Biochemist: The target is an ABC transporter ATP-binding protein from Coriobacteriia: MGDLEFDDVVFGYGGSLLFDGFSASFPTGSISCIVGPNGCGKSTLAKLAMGMVKPTSGRVRIAGRDASSLAARERARLLGVLVQQQEAPMMTVRELVMCGRFPCCGSFSRLSREDEERIDEALLLAGVSELRDRSLQSLSGGQRQRVRVAMVLAQDTPIVLFDEPTSFMDVAACFDMVRLIRQVRRRGKTVIAVIHDLNLALSVADQVFVMERGRLAAQGKPADGCVRAAIEQSFGVRLEHVQTGCGTAWVPFESHE

The starting minibinder is: MKKRSKKDDEELLDLAAEALLLYAAFGEGPDDDEDSREAIKRAKKLFKKIIKKYKEFEKEEKR

Structure prediction before any mutation:
Amino acid sequence: MGDLEFDDVVFGYGGSLLFDGFSASFPTGSISCIVGPNGCGKSTLAKLAMGMVKPTSGRVRIAGRDASSLAARERARLLGVLVQQQEAPMMTVRELVMCGRFPCCGSFSRLSREDEERIDEALLLAGVSELRDRSLQSLSGGQRQRVRVAMVLAQDTPIVLFDEPTSFMDVAACFDMVRLIRQVRRRGKTVIAVIHDLNLALSVADQVFVMERGRLAAQGKPADGCVRAAIEQSFGVRLEHVQTGCGTAWVPFESHE
Amino acid sequence: MKKRSKKDDEELLDLAAEALLLYAAFGEGPDDDEDSREAIKRAKKLFKKIIKKYKEFEKEEKR
Repeated sequence: MGDLEFDDVVFGYGGSLLFDGFSASFPTGSISCIVGPNGCGKSTLAKLAMGMVKPTSGRVRIAGRDASSLAARERARLLGVLVQQQEAPMMTVRELVMCGRFPCCGSFSRLSREDEERIDEALLLAGVSELRDRSLQSLSGGQRQRVRVAMVLAQDTPIVLFDEPTSFMDVAACFDMVRLIRQVRRRGKTVIAVIHDLNLALSVADQVFVMERGRLAAQGKPADGCVRAAIEQSFGVRLEHVQTGCGTAWVPFESHE
Repeated sequence: MKKRSKKDDEELLDLAAEALLLYAAFGEGPDDDEDSREAIKRAKKLFKKIIKKYKEFEKEEKR
């Protein structure tokens, strides 16, 4: 049983077909990492799930419900999505994070004590509590990304999709993001993450989804031979799982064969 | 709430959800195009409208 499901989805841009019968089911309460070469369709999955584009055929389900039957607010209550975005509206950190709470409101009214607590918790988890009164325009790109994380956390959805959350981050920021992903999962959420760095993806994932040319080439645990083989084939690399003095790592090597 | 119709409130909540979806779905990246840029501009405008309306409501409620 999956919280986000794609059933025989067909979709393309203009005259170019991207998905030709794509199926995948992302397990409830797990961290599912999507890996694959650039252009394999990873970001379009997020758009399909959010309803920003419609499949030509097939079906998307969110928490067991057909996505085509969901109004925007219903969808925003079920699925929070983080993508890379440097554009920011002219407002304070707290104001943007507050916007994440409105899908849960029954009416456009003063936020409840519970809403205030969720906003404060989201700011804390994202490490931006001290920035709450700052204008978004005064922040670095990394700080803005953390604020966008806080906004998504404030939505408090059962499903959270992170689209390339570690791209353009330094090493410390990458590990902070991985730690956050683990915290979100520990709170009972279903996490779906598109991660380019194979070591990070394989180290954080409960399930790995290997995509190639709009298809799911393999799915399984990071240690599964079929997952390793699919990654090696799709990326043209050799993967090793190595023990070091600091723990284990997944290391890609140039393939000579 | 007494000052606004239920329809007006529903429209504001719908706009807030739209802003969240647009801001989430149309990020910056290799796929950037004119439609994506317009979607982000709309999302930013909607966020500002929603916060402005909320502050107006909050001030009236406190009075």

Structural biologist: The structures are all computed, so every effect on binding is a prediction rather than a measurement.

Biochemist: What does E10V/Y23K/A25R/K44R do to the binder?

Structural biologist: It makes a much poorer predicted binder, with no reliable pose. Originally, binder E10 and K44 form salt bridges with target R73 and E87, while Y23 and A25 rest against target methionines. Putting charges beside those nonpolar side chains may be costly, though no replacement is isolated.

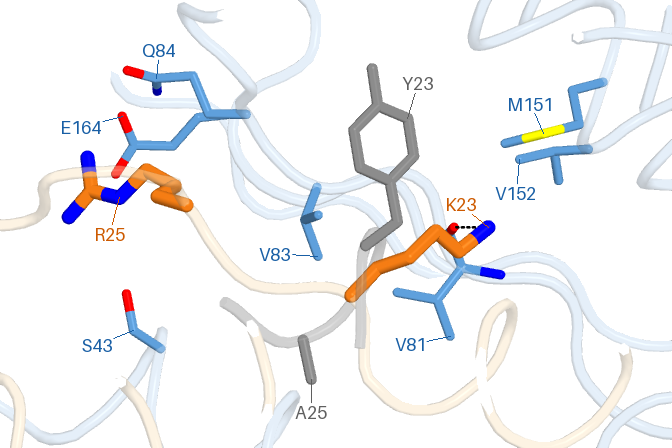
Y23K/A25R near target V81, V83 and M151, with old side chains gray, new ones orange and target residues blue. These views use one predicted model apiece and draw its polar contacts as dashes; the discussion ignores those that don't recur across predictions.

Biochemist: How about M1L/D9V/L21Y/A24K?

Structural biologist: This is also a far poorer predicted binder than the start, and its placement is uncertain. Binder L21 originally touches target M50, M52 and A72, and A24 meets target V81. Tyrosine and lysine could crowd that hydrophobic patch.

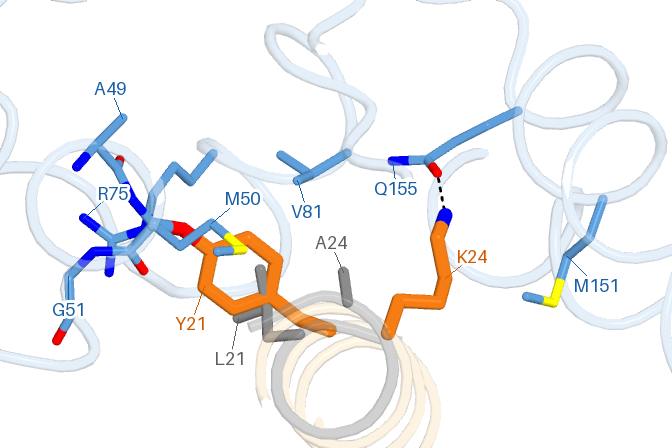
L21Y/A24K near target M50, R75 and V81.

Biochemist: And A17D/L21R/K44Y/K48E?

Structural biologist: The result is a much poorer predicted binder. Binder D17 pairs with target R73, and E48 hydrogen-bonds to the target M90 backbone. But the pose shifts, R21 gives up leucine's contacts with target M50 and M52, and binder positions 10 and 44 lose their salt bridges. The gains apparently cannot offset this.

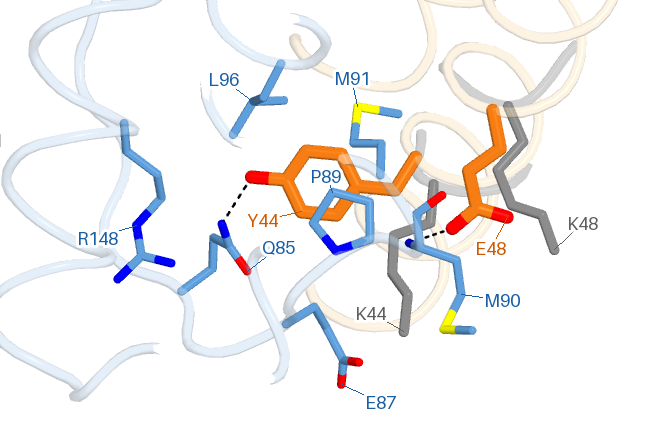
K44Y/K48E beside target Q85, E87, P89 and M90.

Biochemist: What happens with L13Y/A24N/K55R?

Structural biologist: Predicted binding is far poorer, and no dependable pose emerges. In the start, L13 on the binder's first helix nestles among target R73, F102, C105, S107 and F108. Tyrosine may be too large there, although the other replacements could contribute.

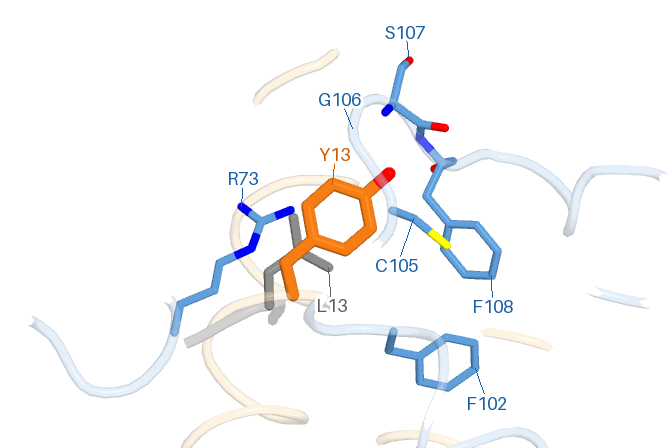
L13Y among target R73, F102, C105 and F108.

Biochemist: How does R4I/L13W/L21M/K55Y fare?

Structural biologist: It is a much poorer predicted binder, again without a trustworthy pose. Tryptophan may likewise overfill the space around binder L13. The variant also removes R4, which hydrogen-bonds to the target F108 backbone, and K55, which pairs with target E95.

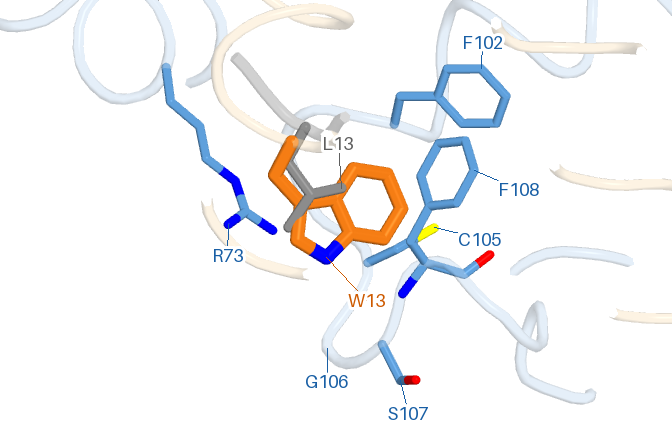
L13W among target R73, F102, S107 and F108.

Biochemist: What about A16L/Y23L/F57M?

Structural biologist: That gives a far poorer predicted binder whose position is unresolved. Binder Y23 normally lies against target Q85, R148 and M151 and hydrogen-bonds to the E87 backbone. Leucine has neither its ring nor its hydroxyl, which plausibly matters. Enlarging binder A16 might also crowd target F102.

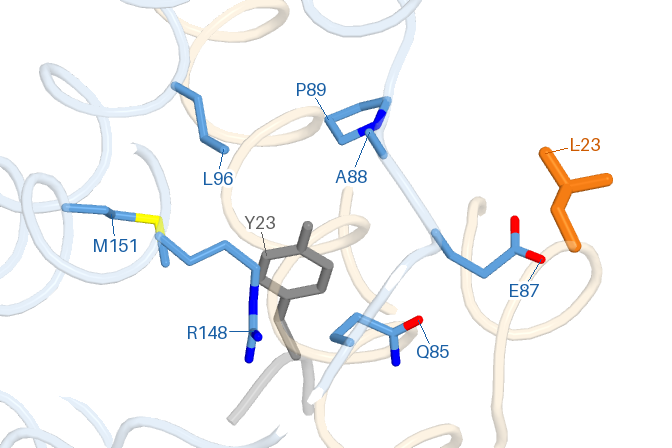
Y23L overlaid on the earlier pose, near target Q85, E87, R148 and M151.

Biochemist: And L12E/L20Y/F26Y/E28Y?

Structural biologist: It is a much poorer predicted binder, so the start remains the current lead. Binder L20 originally fits among target C99, G100, P103, M151 and Q155, where tyrosine may lack room. E12 also puts a charge where leucine meets target F108. Without a credible pose, these explanations are tentative.

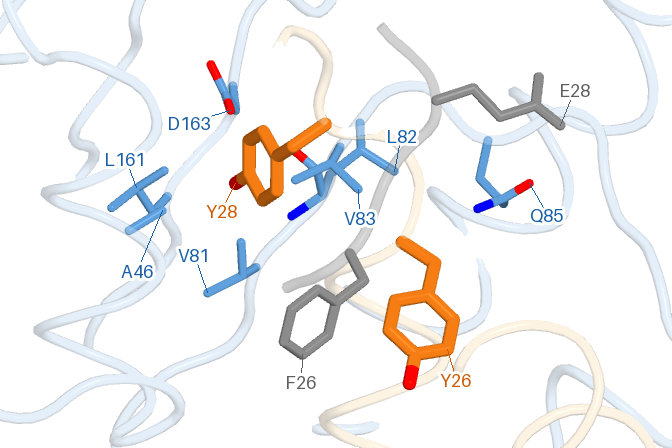
F26Y/E28Y overlaid on the earlier pose, near target V81, V83 and Q85.

Biochemist: What comes of D9S/A24T/E28D?

Structural biologist: This variant is a better predicted binder and becomes the current lead. Binder S9 hydrogen-bonds to the backbone of target F108, though R4 loses its bond there. Position 24 trades contact with target V81 for a backbone-to-backbone hydrogen bond with V83. In the binder's loop, D28 keeps a bond to the target Q86 backbone and swaps one with Q84 for one with E87, despite that residue's negative charge. Short polar residues seem to suit these stretches of target backbone, but the credit is shared.

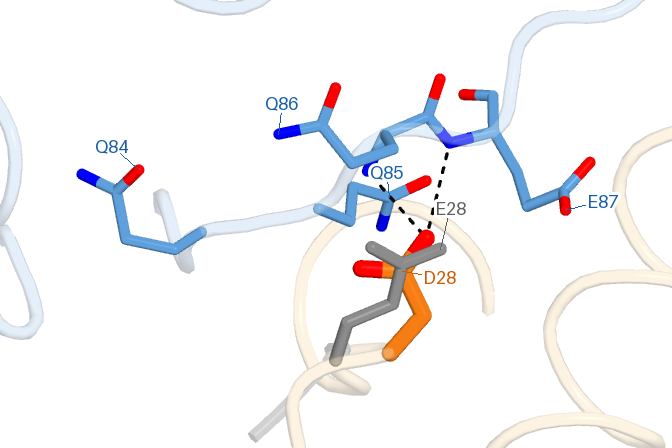
E28D beside target Q84, Q85, Q86 and E87.

Biochemist: On that background, what does A17T/F47L/K48Q/Y54F do?

Structural biologist: It yields a better predicted binder, and all these replacements carry forward. Binder T17 touches target R73 and P103, where alanine met A72 and R73. On the second helix, Q48 hydrogen-bonds to the backbone of target M90, which lysine only grazed, while L47 keeps target C99 but releases L96. Binder F54 loses tyrosine's bond to the target L111 backbone yet stays against M98, F102 and F108, suggesting that the ring matters more than the hydroxyl.

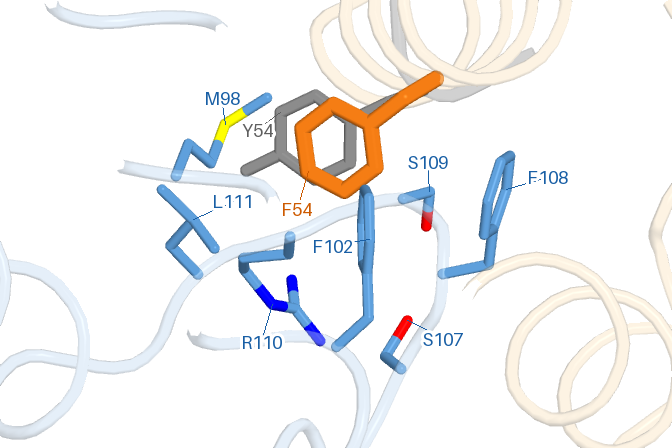
Y54F among target M98, F102, F108 and L111.

Biochemist: How does S9M/A16Y/Q48I/F54M compare with the current lead?

Structural biologist: It is a far poorer predicted binder. Binder M9 and I48 still touch the target but lose the hydrogen bonds to its F108 and M90 backbones. Binder M54 retains target F102 and F108 while losing M98 and S109 through L111. The added contact between binder Y16 and target F108 seems insufficient compensation.

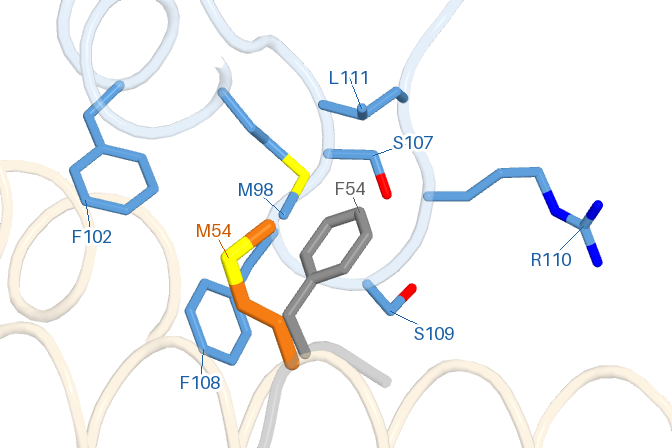
F54M among target M98, F102, F108 and R110.

Biochemist: What about G27S/D28P/R37K/K44I?

Structural biologist: A poorer predicted binder results. Binder P28 loses aspartate's hold on target Q85 and Q86, and I44 still touches target E87 but cannot form lysine's salt bridge. Either loss could outweigh the closer contact of binder S27 with target V83. Position 37 makes no lasting contact either way.

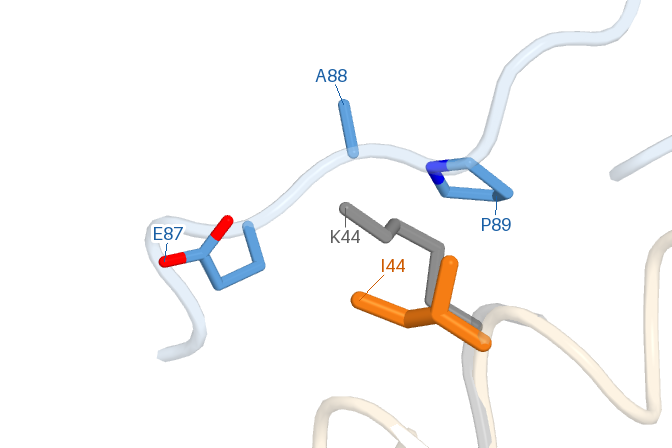
K44I beside target E87, A88 and P89.

Biochemist: And L21Q/I40K/K55R?

Structural biologist: This one is a poorer predicted binder. Binder Q21 gains target M50, A76 and a bond to the A72 backbone, and K40 hydrogen-bonds to target Q85. However, binder Y23 loses target R148 and its bond to E87, while R55 keeps the salt bridge to target E95 but approaches positively charged R94. Local gains may come at a price elsewhere.

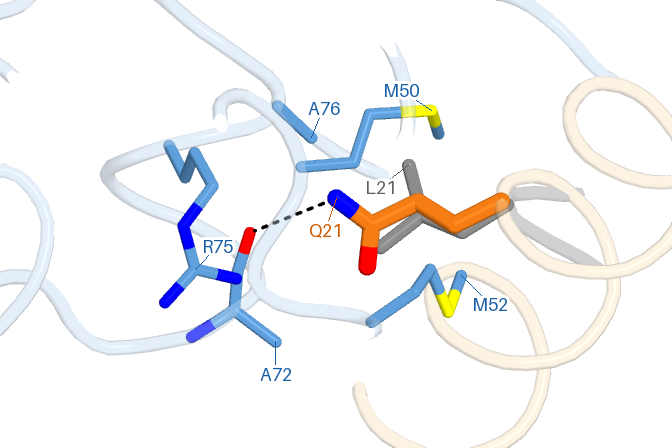
L21Q near target M50, A72 and A76.

Biochemist: What is the effect of L12Y/L20G/K44R?

Structural biologist: Predicted binding is poorer. Binder Y12 still meets target F108, and R44 preserves the salt bridge with target E87. Binder G20, though, only brushes target M151, vacating the space leucine fills. That is the likeliest cause, and glycine also tends to destabilize helices.

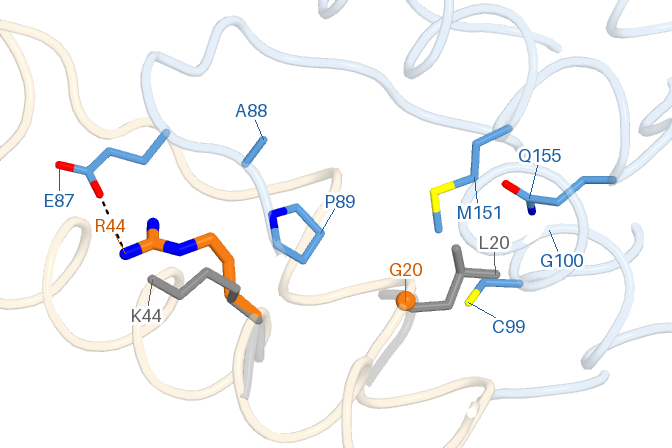
L20G/K44R with target E87, C99, M151 and Q155.

Biochemist: How does S9P/L20E/I50V/F54M turn out?

Structural biologist: It is a much poorer predicted binder. Binder P9 loses serine's hydrogen bond, E20 retains only target G100 and M151, and M54 again loses target S109 through L111. Binder V50 keeps isoleucine's partners, but the salt bridges from E10 and D14 to target R73 disappear. A charge in leucine's largely nonpolar site probably adds to the damage.

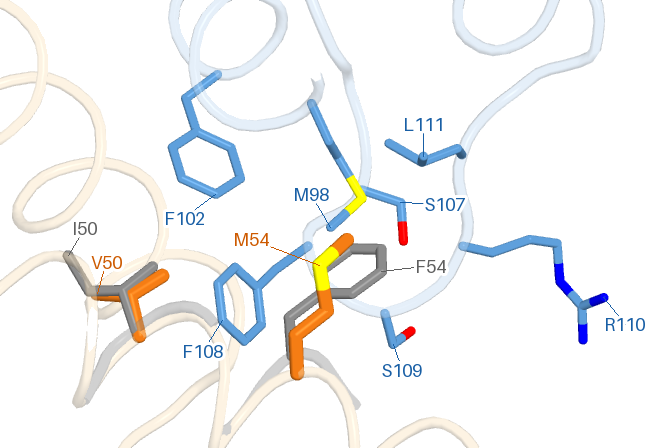
I50V/F54M near target M98, F102 and F108.

Biochemist: And L12Q/G27A/D32E/Q48E?

Structural biologist: That variant is a poorer predicted binder, and the contacts do not clearly explain why. Binder Q12, E32 and E48 keep their predecessors' partners. Binder A27 settles against target V83 while T24 loses its backbone bond to that residue, perhaps reflecting a small loop adjustment.

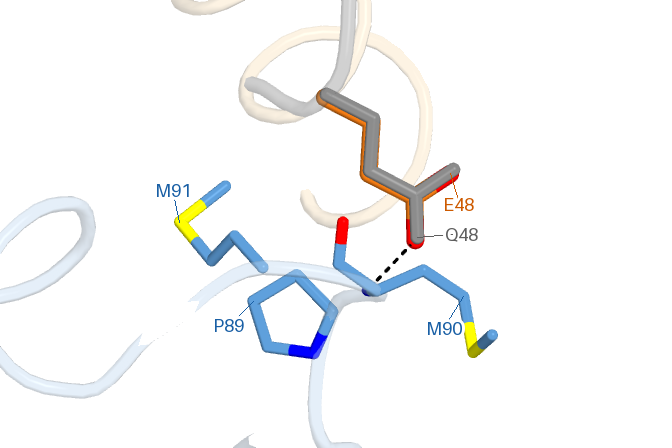
Q48E beside target P89, M90 and M91.

Biochemist: Which design is best overall?

Structural biologist: The best predicted binder combines D9S/A24T/E28D with A17T/F47L/K48Q/Y54F, and its interface is modeled with confidence: MKKRSKKDSEELLDLATEALLLYTAFGDGPDDDEDSREAIKRAKKLLQKIIKKFKEFEKEEKR

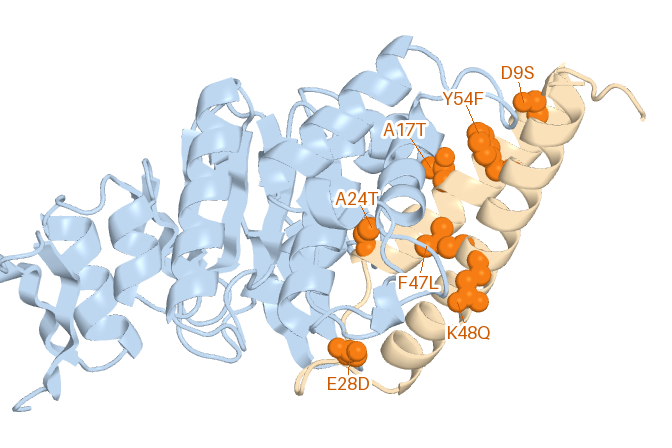
The final complex, with the target pale blue, the binder pale orange and side chains differing from the start as orange spheres.

Biochemist: What does this target want from a binder?

Structural biologist: The predictions favor a closely fitted hydrophobic center, although grouped replacements make each preference an inference. That means leucine at binder positions 13 and 20, facing target F102 and M151 respectively, and at 21 beside target A72. It also means tyrosine at 23, near target Q85 and R148, and an aromatic ring at 54 against target M98, F102 and F108.

Around that center, they favor hydrogen bonds to the target backbone, from binder S9, T24, D28 and Q48 to target F108, V83, Q86 and M90 respectively. Complementary charges complete the interface: binder E10 and D14 for target R73, and binder K44 and K55 for target E87 and E95.

They disfavor bulky aromatics at binder position 13, glycine, glutamate or tyrosine at 20, lysine or leucine at 23, and methionine at 54. Positive charges at 24 or 25 and proline at 9 or 28 also appear only in poorer predicted binders.